Engineer: Which surface does the nanobody cover on this ribonuclease P protein component from Chloroflexota?

The target sequence: MQRERRLRKSSDFAAARRHGRSWADPLLVLIARRNGADASRFGFAVGRRVGNAVVRNQIKRRLRALTRPVDIADGWDLLFIARQGAANSSFSELARAVSRLLKRSRVASL

The starting nanobody: QVQLQESGGGLVQAGGSLRLSCAASGNLFVFISLGWYRQAPGKEREFVAAISSGGRTKYADSVKGRFTISRDNAKNTVYLQMNSLKPEDTAVYYCASGNGRYWGQGTQVTVSS

In silico complex, binder last:
């Protein structure tokens, strides 16, 4: 996606976890932090407790696909953290979790 | 992950009106910006109108005052109300996401003089 930006540095993930605001859902946690830049970035963290490498990569791919079309306000670092329940979730269940978190956090461009 | 389908095109006399619809599939419609583009034969595709997830609108100068874009989040649909149509509005109209990644198949609008 030409305009999609990715959160990549471990220091940026750590900064989001330390200083961001968070919202929890049964499948995911969303952390949002102002980044001081023009572009917003997405990060995806799926820990080893969630599953093996195949399962973790599938969850990451699904989250990237779900968030790619989303219209996010400028200047946010958004970190989606998978919880153990995500391993057995359907694509639709994961999509609903993302939707609930985006609504609660109000980071979508409105 | 987002599928877009246009409808509402057809043949209309100059001065007439049409309403185009863009139905979107997917779970995150309320967070998606959508717009309309058009392409006449032998011409490049051009911007017509866009609506953000929050309802802010933009229009090409050639359609301002005549076309209105709107969205209905309950129906996952974006509309283009086209009034005072002119022969130069004849084109295939495409619905597209704001990031340019997702496009519909297009619907033909033909305005006869």
């Amino acid at each position: 996606m030409q305009r999609e930006r990715r959160l990549r540095k471990s220091s940026d993930f750590a900064a989001a976890r330390r200083h961001g605001r968070s919202w929890a859902d049964p499948l995911l946690v969303l952390i949002a932090r102002r980044n001081g830049a023009d572009a917003s970035r997405f990060g995806f963290a799926v820990g080893r407790r969630v599953g093996n490498a195949v399962v973790r990569n599938q969850i990451k791919r699904r989250l990237r696909a779900l968030t790619r079309p989303v219209d996010i306000a400028d200047g946010w670092d958004l970190l989606f953290i998978a919880r153990q329940g995500a391993a057995n979730s359907s694509f639709s269940e994961l999509a609903r979790a993302v939707s609930r978190l985006l609504k609660r956090s109000r980071v979508a461009s409105l | 992950q987002v599928q877009l389908q246009e409808s509402g095109g057809g043949l209309v006399q100059a001065g007439g009106s049409l309403r185009l619809s863009c139905a979107a599939s997917g779970n995150l419609f309320v967070f998606i910006s959508l717009g309309w583009y058009r392409q006449a034969p032998g011409k490049e595709r051009e911007f017509v109108a866009a609506i953000s997830s929050g309802g802010r609108t933009k229009y090409a100068d050639s359609v301002k005052g005549r076309f209105t874009i709107s969205r209905d989040n309950a129906k996952n649909t974006v509309y283009l109300q086209m009034n005072s149509l002119k022969p130069e509005d004849t084109a295939v109209y495409y619905c597209a996401s704001g990031n340019g990644r997702y496009w519909g198949q297009g619907t033909q609008v033909t305005v006869s003089s």

Analyst: It covers a target loop running through Pro69, Val70 and Asp71, the neighbouring helical faces bearing Leu66, Arg68 and Ala95 to Lys103, and the tail around Ser109. Numbering is sequential along each chain, not an antibody scheme. All structures and binding effects here are computed, not measured. Each mutant is built on the incumbent, the best binder so far, and compared with it.

Engineer: What happens with binder edits isoleucine 32 to arginine and glycine 98 to valine?

Analyst: Ile32 in CDR1 rests on target Pro69, while Gly98 in CDR3 has no lasting contact. The pair brings a predicted loss, and the starting design stays. The mutant has no reliable placement. A charge may suit the nonpolar proline ring poorly, or valine may restrict CDR3.

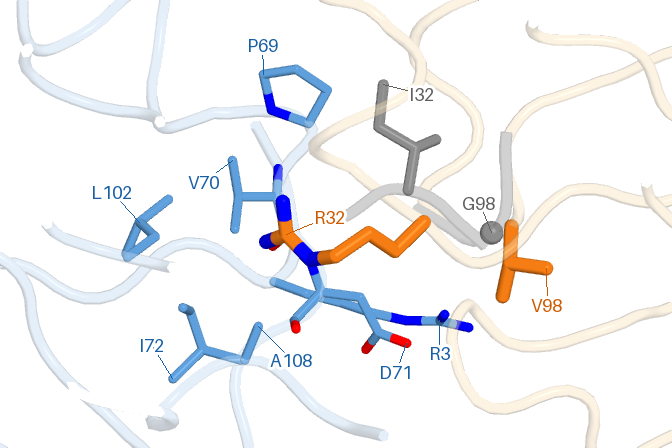
Arg32 and Val98 are overlaid on the earlier pose near target Pro69, Val70 and Asp71, with old side chains gray, new ones orange and target residues blue. Throughout, dashed lines are the polar contacts of just the one model drawn; the description keeps to bonds found in a majority of the models.

Engineer: How about valine 30 to alanine with arginine 56 to serine?

Analyst: Val30 grazes target Lys103, and Arg56 in CDR2 grazes target Leu110. Computed binding goes down, so neither edit is kept. Both shorter side chains lose touch, although binder Ser53 adds packing and a backbone hydrogen bond to target Asp71. Those faint edge contacts may have some value.

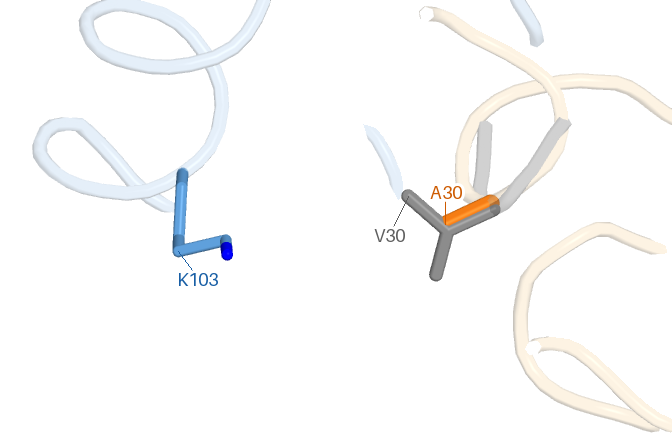
Valine 30 to alanine is shown beside target Lys103.

Engineer: And isoleucine 32 to tryptophan with serine 33 to alanine?

Analyst: Ile32 lies on target Pro69, and Ser33 hydrogen-bonds to target Asp71. Predicted affinity is higher, making this the incumbent. Trp32 stays on Pro69 and Ala33 packs against Asp71. Binder Ser53 adds packing and a backbone hydrogen bond to Asp71, and binder Tyr102 reaches target Arg68. Aromatic rings stack well on proline, a plausible reason, though the edits share the credit.

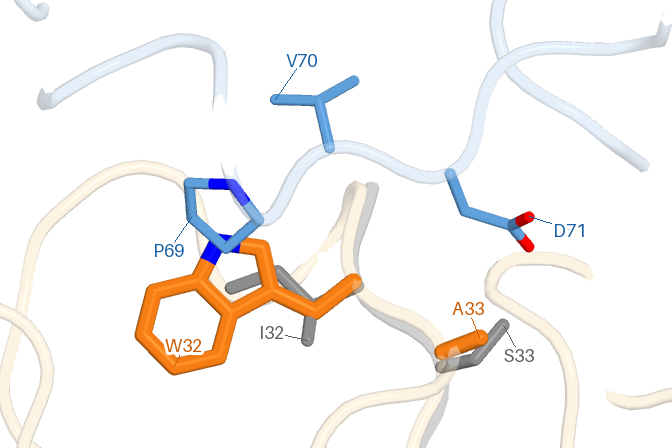
Isoleucine 32 to tryptophan and serine 33 to alanine appear against target Pro69, Val70 and Asp71.

Engineer: What of phenylalanine 31 to valine and serine 53 to threonine?

Analyst: Phe31 nestles among target Val70, Ser99, Leu102, Lys103 and Ala108, with a backbone-to-backbone hydrogen bond to Asp71. Ser53 hydrogen-bonds to Asp71 and the backbone of target Ser109. The predicted loss is large, and the incumbent stands. No dependable pose emerges. Valine probably underfills the pocket, and threonine's extra methyl may crowd its neighbours.

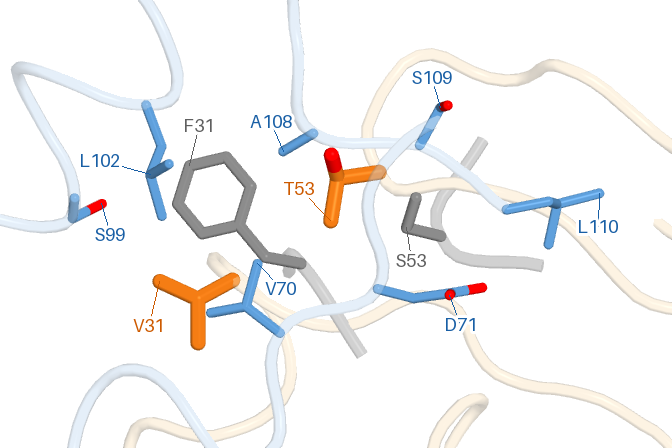
Phenylalanine 31 to valine and serine 53 to threonine are drawn with target Val70, Asp71, Leu102 and Ser109.

Engineer: Suppose we take phenylalanine 31 to asparagine and glycine 54 to leucine?

Analyst: Phe31 fills that pocket, while Gly54 only brushes target Ser109 and Leu110. Computed binding goes down sharply, and both edits are dropped. The complex is too uncertain to assign contacts. A polar amide seems a poor partner for Val70 and Leu102, and leucine may not fit where glycine does.

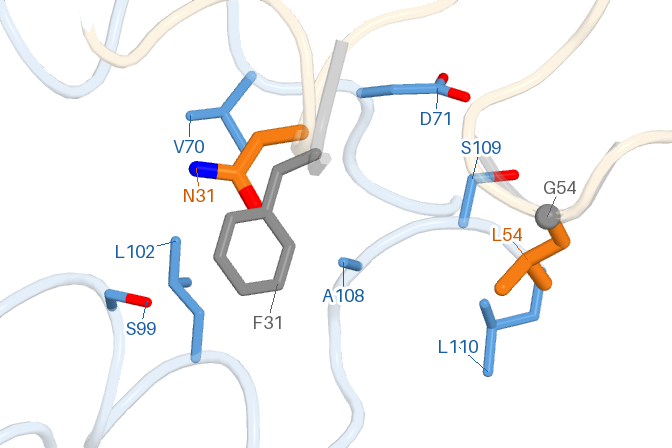
Asn31 and Leu54 are overlaid on the earlier pose near target Val70, Leu102, Ser109 and Leu110.

Engineer: What about phenylalanine 31 to serine with tyrosine 102 to aspartate?

Analyst: Phe31 sits between target Val70 and Leu102, and Tyr102 in CDR3 leans on target Arg68 and Pro69. Predicted affinity is much lower, so the incumbent holds. There is no trustworthy pose to inspect, but swapping both rings for small polar groups likely sacrifices buried surface.

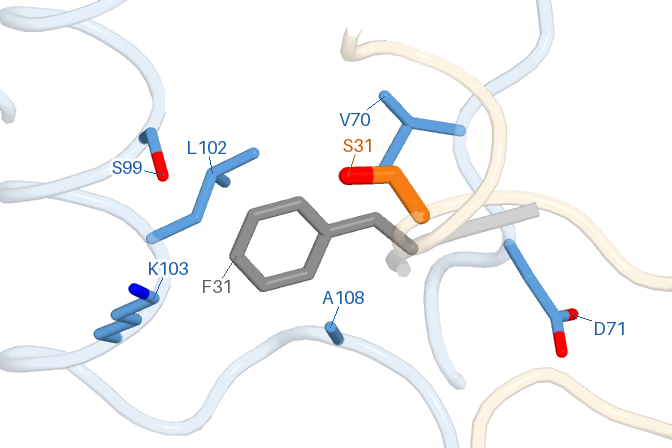
Phenylalanine 31 to serine is overlaid on the earlier pose among target Val70, Ser99 and Leu102.

Engineer: And phenylalanine 31 to methionine with tyrosine 102 to phenylalanine?

Analyst: The same contacts are at stake: Phe31 in its pocket, Tyr102 on target Arg68 and Pro69. This mutant is set aside with a large predicted loss. Its placement is unresolved even though both edits are conservative. The pocket may need a rigid, flat ring, though the missing tyrosine hydroxyl could also matter.

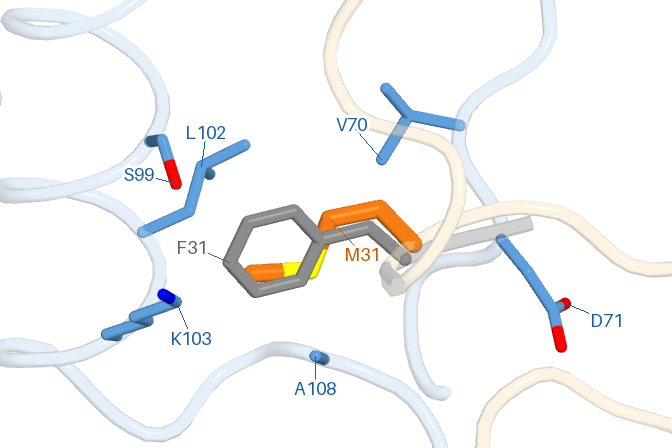
Phenylalanine 31 to methionine is seen among target Val70, Ser99, Leu102 and Lys103.

Engineer: How do leucine 28 to phenylalanine and serine 53 to aspartate fare?

Analyst: Leu28 tucks against target Leu66, Val98 and Ser99, and Ser53 bonds to target Asp71 and Ser109. Computed binding goes far down, leaving the incumbent in place. The mutant settles into no clear pose. Aspartate would face Asp71's like charge, and phenylalanine may be too bulky for leucine's site.

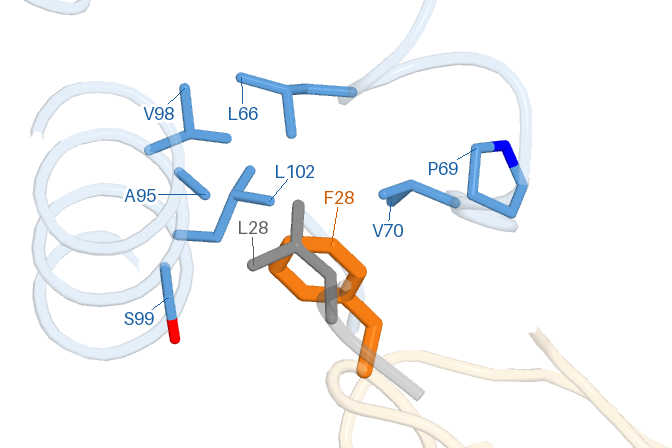
Leucine 28 to phenylalanine is shown against target Leu66, Val98 and Ser99.

Engineer: What follows from serine 52 to glycine and tyrosine 102 to glutamine?

Analyst: Ser52 skims target Asp71, and Tyr102 covers target Arg68 and Pro69. Predicted affinity is lower, and the pair is discarded. Gly52 still skims Asp71, but Gln102 holds no consistent contact. Losing the ring's packing is the likelier cause.

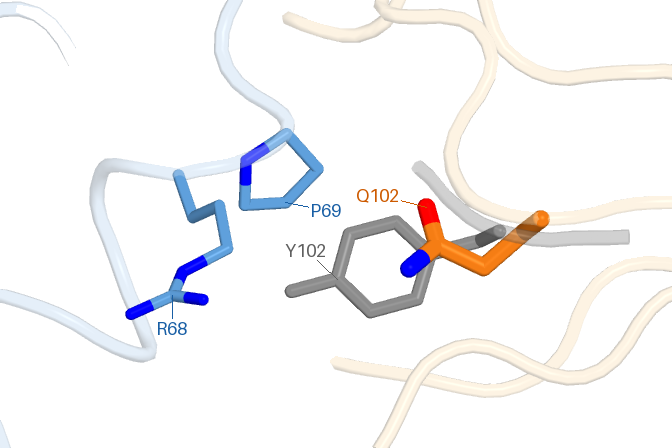
Tyrosine 102 to glutamine appears beside target Arg68 and Pro69.

Engineer: What about serine 53 to phenylalanine and arginine 101 to tyrosine?

Analyst: Ser53 lies against target Asp71 and Ser109. Arg101 packs on target Arg68, putting positive charges close together. A large predicted loss follows, and neither edit survives. No credible pose remains. Removing the repulsion ought to help, so I suspect the big ring at 53, without being able to isolate it.

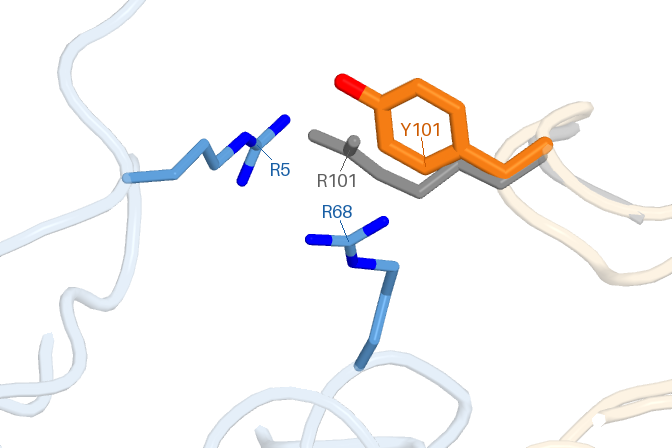
Arginine 101 to tyrosine is overlaid on the earlier pose near target Arg5 and Arg68.

Engineer: And tryptophan 32 to isoleucine with alanine 33 to arginine?

Analyst: Trp32 covers target Pro69, and Ala33 touches target Asp71. Computed binding goes down steeply, so the incumbent remains. The new residues keep those partners, but Arg33 forms no salt bridge, and binder Tyr102 leaves target Arg68. Arginine may be too long to pair with the aspartate from here.

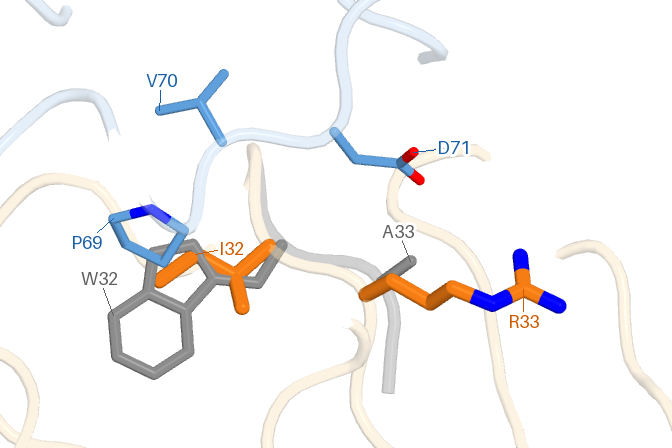
Tryptophan 32 to isoleucine and alanine 33 to arginine are drawn with target Pro69, Val70 and Asp71.

Engineer: What if tryptophan 32 to isoleucine comes with arginine 56 to serine?

Analyst: Trp32 rests on target Pro69. In this incumbent, Arg56 packs on target Leu110 and hydrogen-bonds to its backbone. The result is a predicted loss, and nothing carries forward. Ile32 keeps Pro69, Ser56 loses contact, and binder Tyr102 again leaves target Arg68. That recurring change suggests Trp32 helps position the tyrosine.

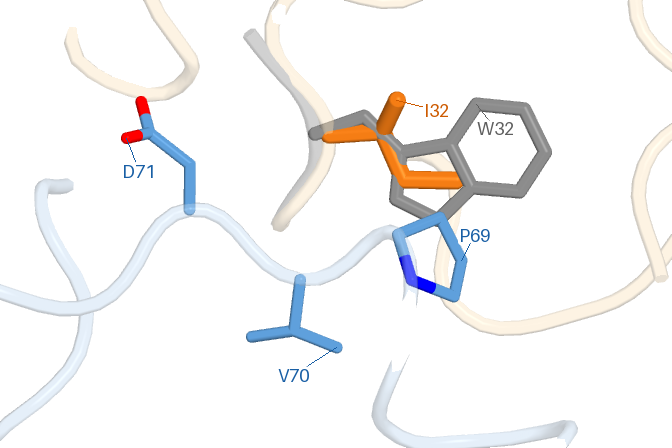
Tryptophan 32 to isoleucine is seen beside target Pro69, Val70 and Asp71.

Engineer: How about serine 52 to arginine and glycine 100 to lysine?

Analyst: Ser52 just reaches target Asp71, and Gly100 has no regular partner. Computed binding goes up, and both edits enter the incumbent. Arg52 forms a salt bridge with Asp71 and a hydrogen bond to target Ser109. Lys100 makes no persistent contact, so the new charge pair probably explains the predicted gain.

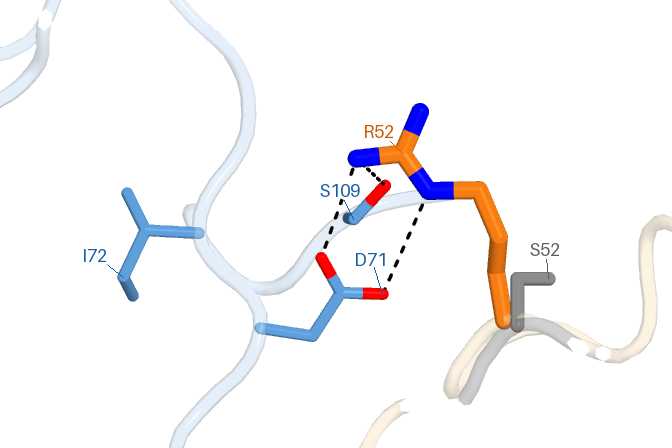
Serine 52 to arginine is shown with target Asp71, Ile72 and Ser109.

Engineer: What do phenylalanine 31 to valine and asparagine 99 to arginine do?

Analyst: Phe31 occupies the pocket by target Val70 and Leu102, and Asn99 hydrogen-bonds to the backbone of target Arg68. Predicted affinity is far lower, and the incumbent is retained. The binding geometry is undetermined. An underfilled pocket is again plausible, and the added positive charge may be unwelcome near Arg68.

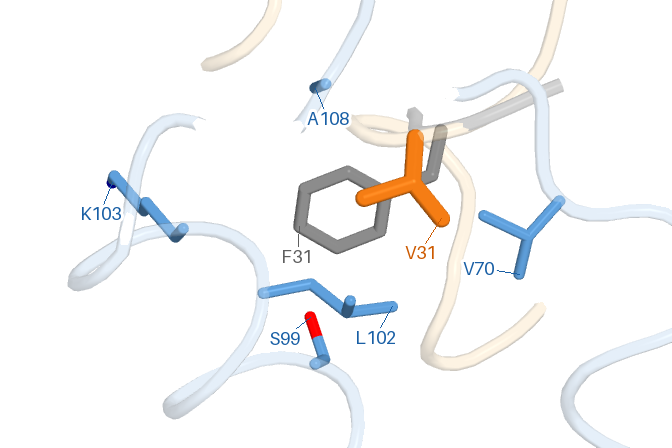
Phenylalanine 31 to valine appears among target Val70, Ser99, Leu102 and Ala108.

Engineer: And alanine 33 to aspartate with arginine 52 to glycine?

Analyst: Ala33 packs on target Asp71, while Arg52 salt-bridges it and bonds to target Ser109. A large predicted loss rules the pair out. Asp33 hydrogen-bonds to Ser109 and, through backbone, to Asp71, but brings like charges together. Gly52 loses contact, and binder Ser53 loses its backbone bond to Asp71. Trading attraction for repulsion likely outweighs the new bonds and binder Leu28's added packing on target Val70.

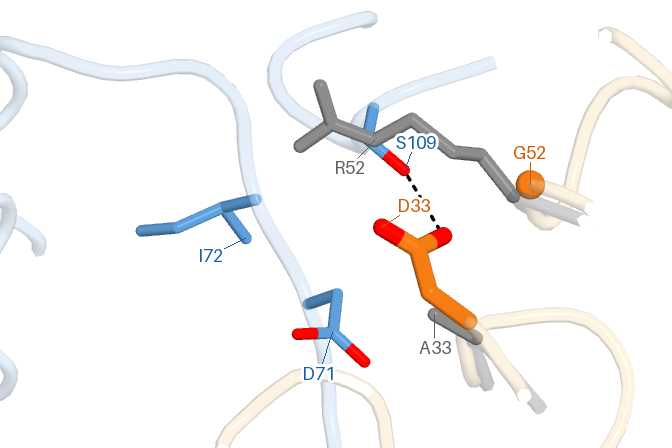
Alanine 33 to aspartate and arginine 52 to glycine are drawn near target Asp71, Ile72 and Ser109.

Engineer: What about leucine 28 to histidine and serine 53 to asparagine?

Analyst: Leu28 contacts target Leu66, Val98 and Ser99, and Ser53 makes hydrogen bonds involving backbone with target Asp71 and Ser109. Computed binding goes down heavily, so the incumbent continues. No convincing pose is found. Histidine may be too polar for that patch, and asparagine is another enlargement at 53.

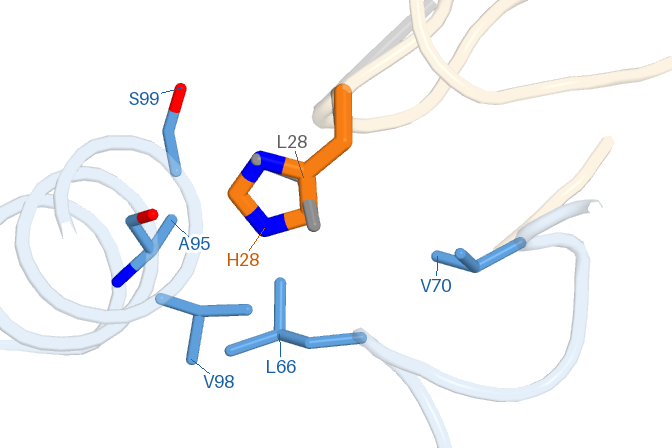
Leucine 28 to histidine is seen against target Leu66, Val98 and Ser99.

Engineer: Suppose we take asparagine 99 to tyrosine and arginine 101 to aspartate?

Analyst: Asn99 bonds to the backbone of target Arg68, and Arg101 sits against that same positive residue. Here there is a predicted gain, and the mutant becomes the incumbent. Tyr99 gives up the bond and packs on target Arg5. Asp101 packs on Arg68 without a salt bridge. Relieved repulsion and new aromatic packing could each contribute.

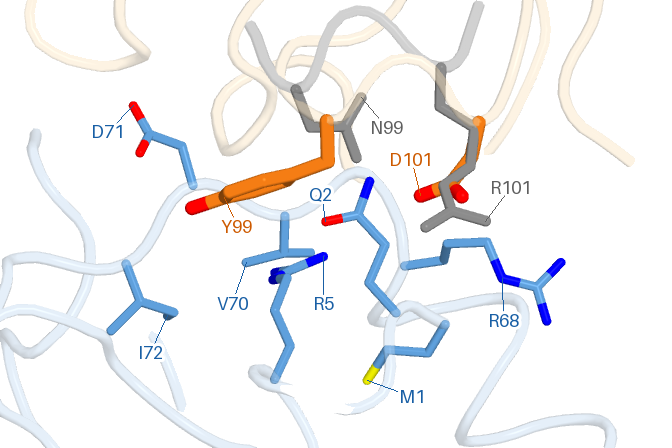
Asparagine 99 to tyrosine and arginine 101 to aspartate are shown with target Gln2, Arg5 and Arg68.

Engineer: And asparagine 27 to proline with serine 53 to alanine?

Analyst: Asn27 touches target Leu66 and Ala95, and Ser53 now holds a backbone hydrogen bond to target Asp71. Predicted affinity is higher, so both edits are adopted. Pro27 keeps its partners and adds target Phe91. Ala53 retains the backbone bond and packs on target Ser109. Proline probably suits the nonpolar patch, while position 53 seems to need smallness more than a hydroxyl.

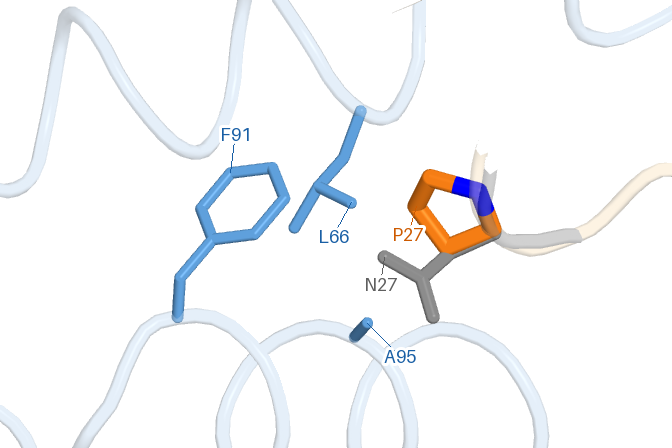
Asparagine 27 to proline appears against target Leu66, Phe91 and Ala95.

Engineer: Which design is best overall?

Analyst: That last mutant, with a confidently modelled interface and a large predicted gain over the start. It carries Pro27, Trp32, Ala33, Arg52, Ala53, Tyr99, Lys100 and Asp101.

Its sequence: QVQLQESGGGLVQAGGSLRLSCAASGPLFVFWALGWYRQAPGKEREFVAAIRAGGRTKYADSVKGRFTISRDNAKNTVYLQMNSLKPEDTAVYYCASGYKDYWGQGTQVTVSS

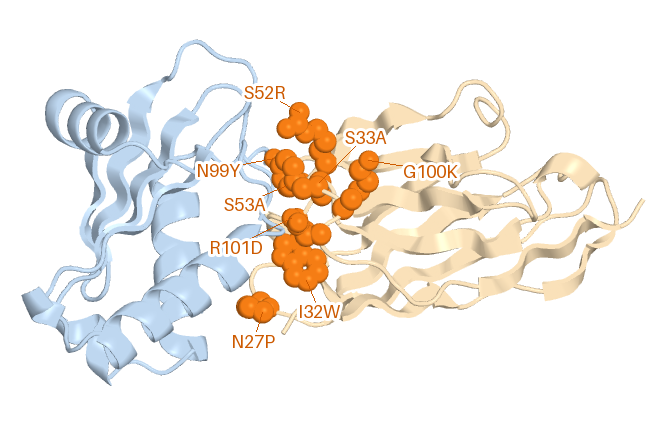
The final complex shows the target in pale blue and the binder in pale orange, with side chains changed from the start as orange spheres.

Engineer: So what does this target want from a binder?

Analyst: The predictions favor a nonpolar CDR1: Phe31 in the pocket by target Val70 and Leu102, Leu28 on Leu66 and Val98, Pro27 by Phe91, and Trp32 on Pro69. Around target Asp71 and Ser109, they favor arginine at binder position 52 and small residues at 33, 53 and 54. In CDR3, they favor Tyr99 on target Arg5, with Asp101 and Tyr102 against target Arg68.

Because the edits come in pairs, each preference is an inference. The predictions argue against replacing the binder's Phe31, Leu28 or Tyr102, shortening Arg56, putting anything larger than serine at 53 or a charge at 33, and placing acidic side chains beside target Asp71 or arginine beside target Arg68.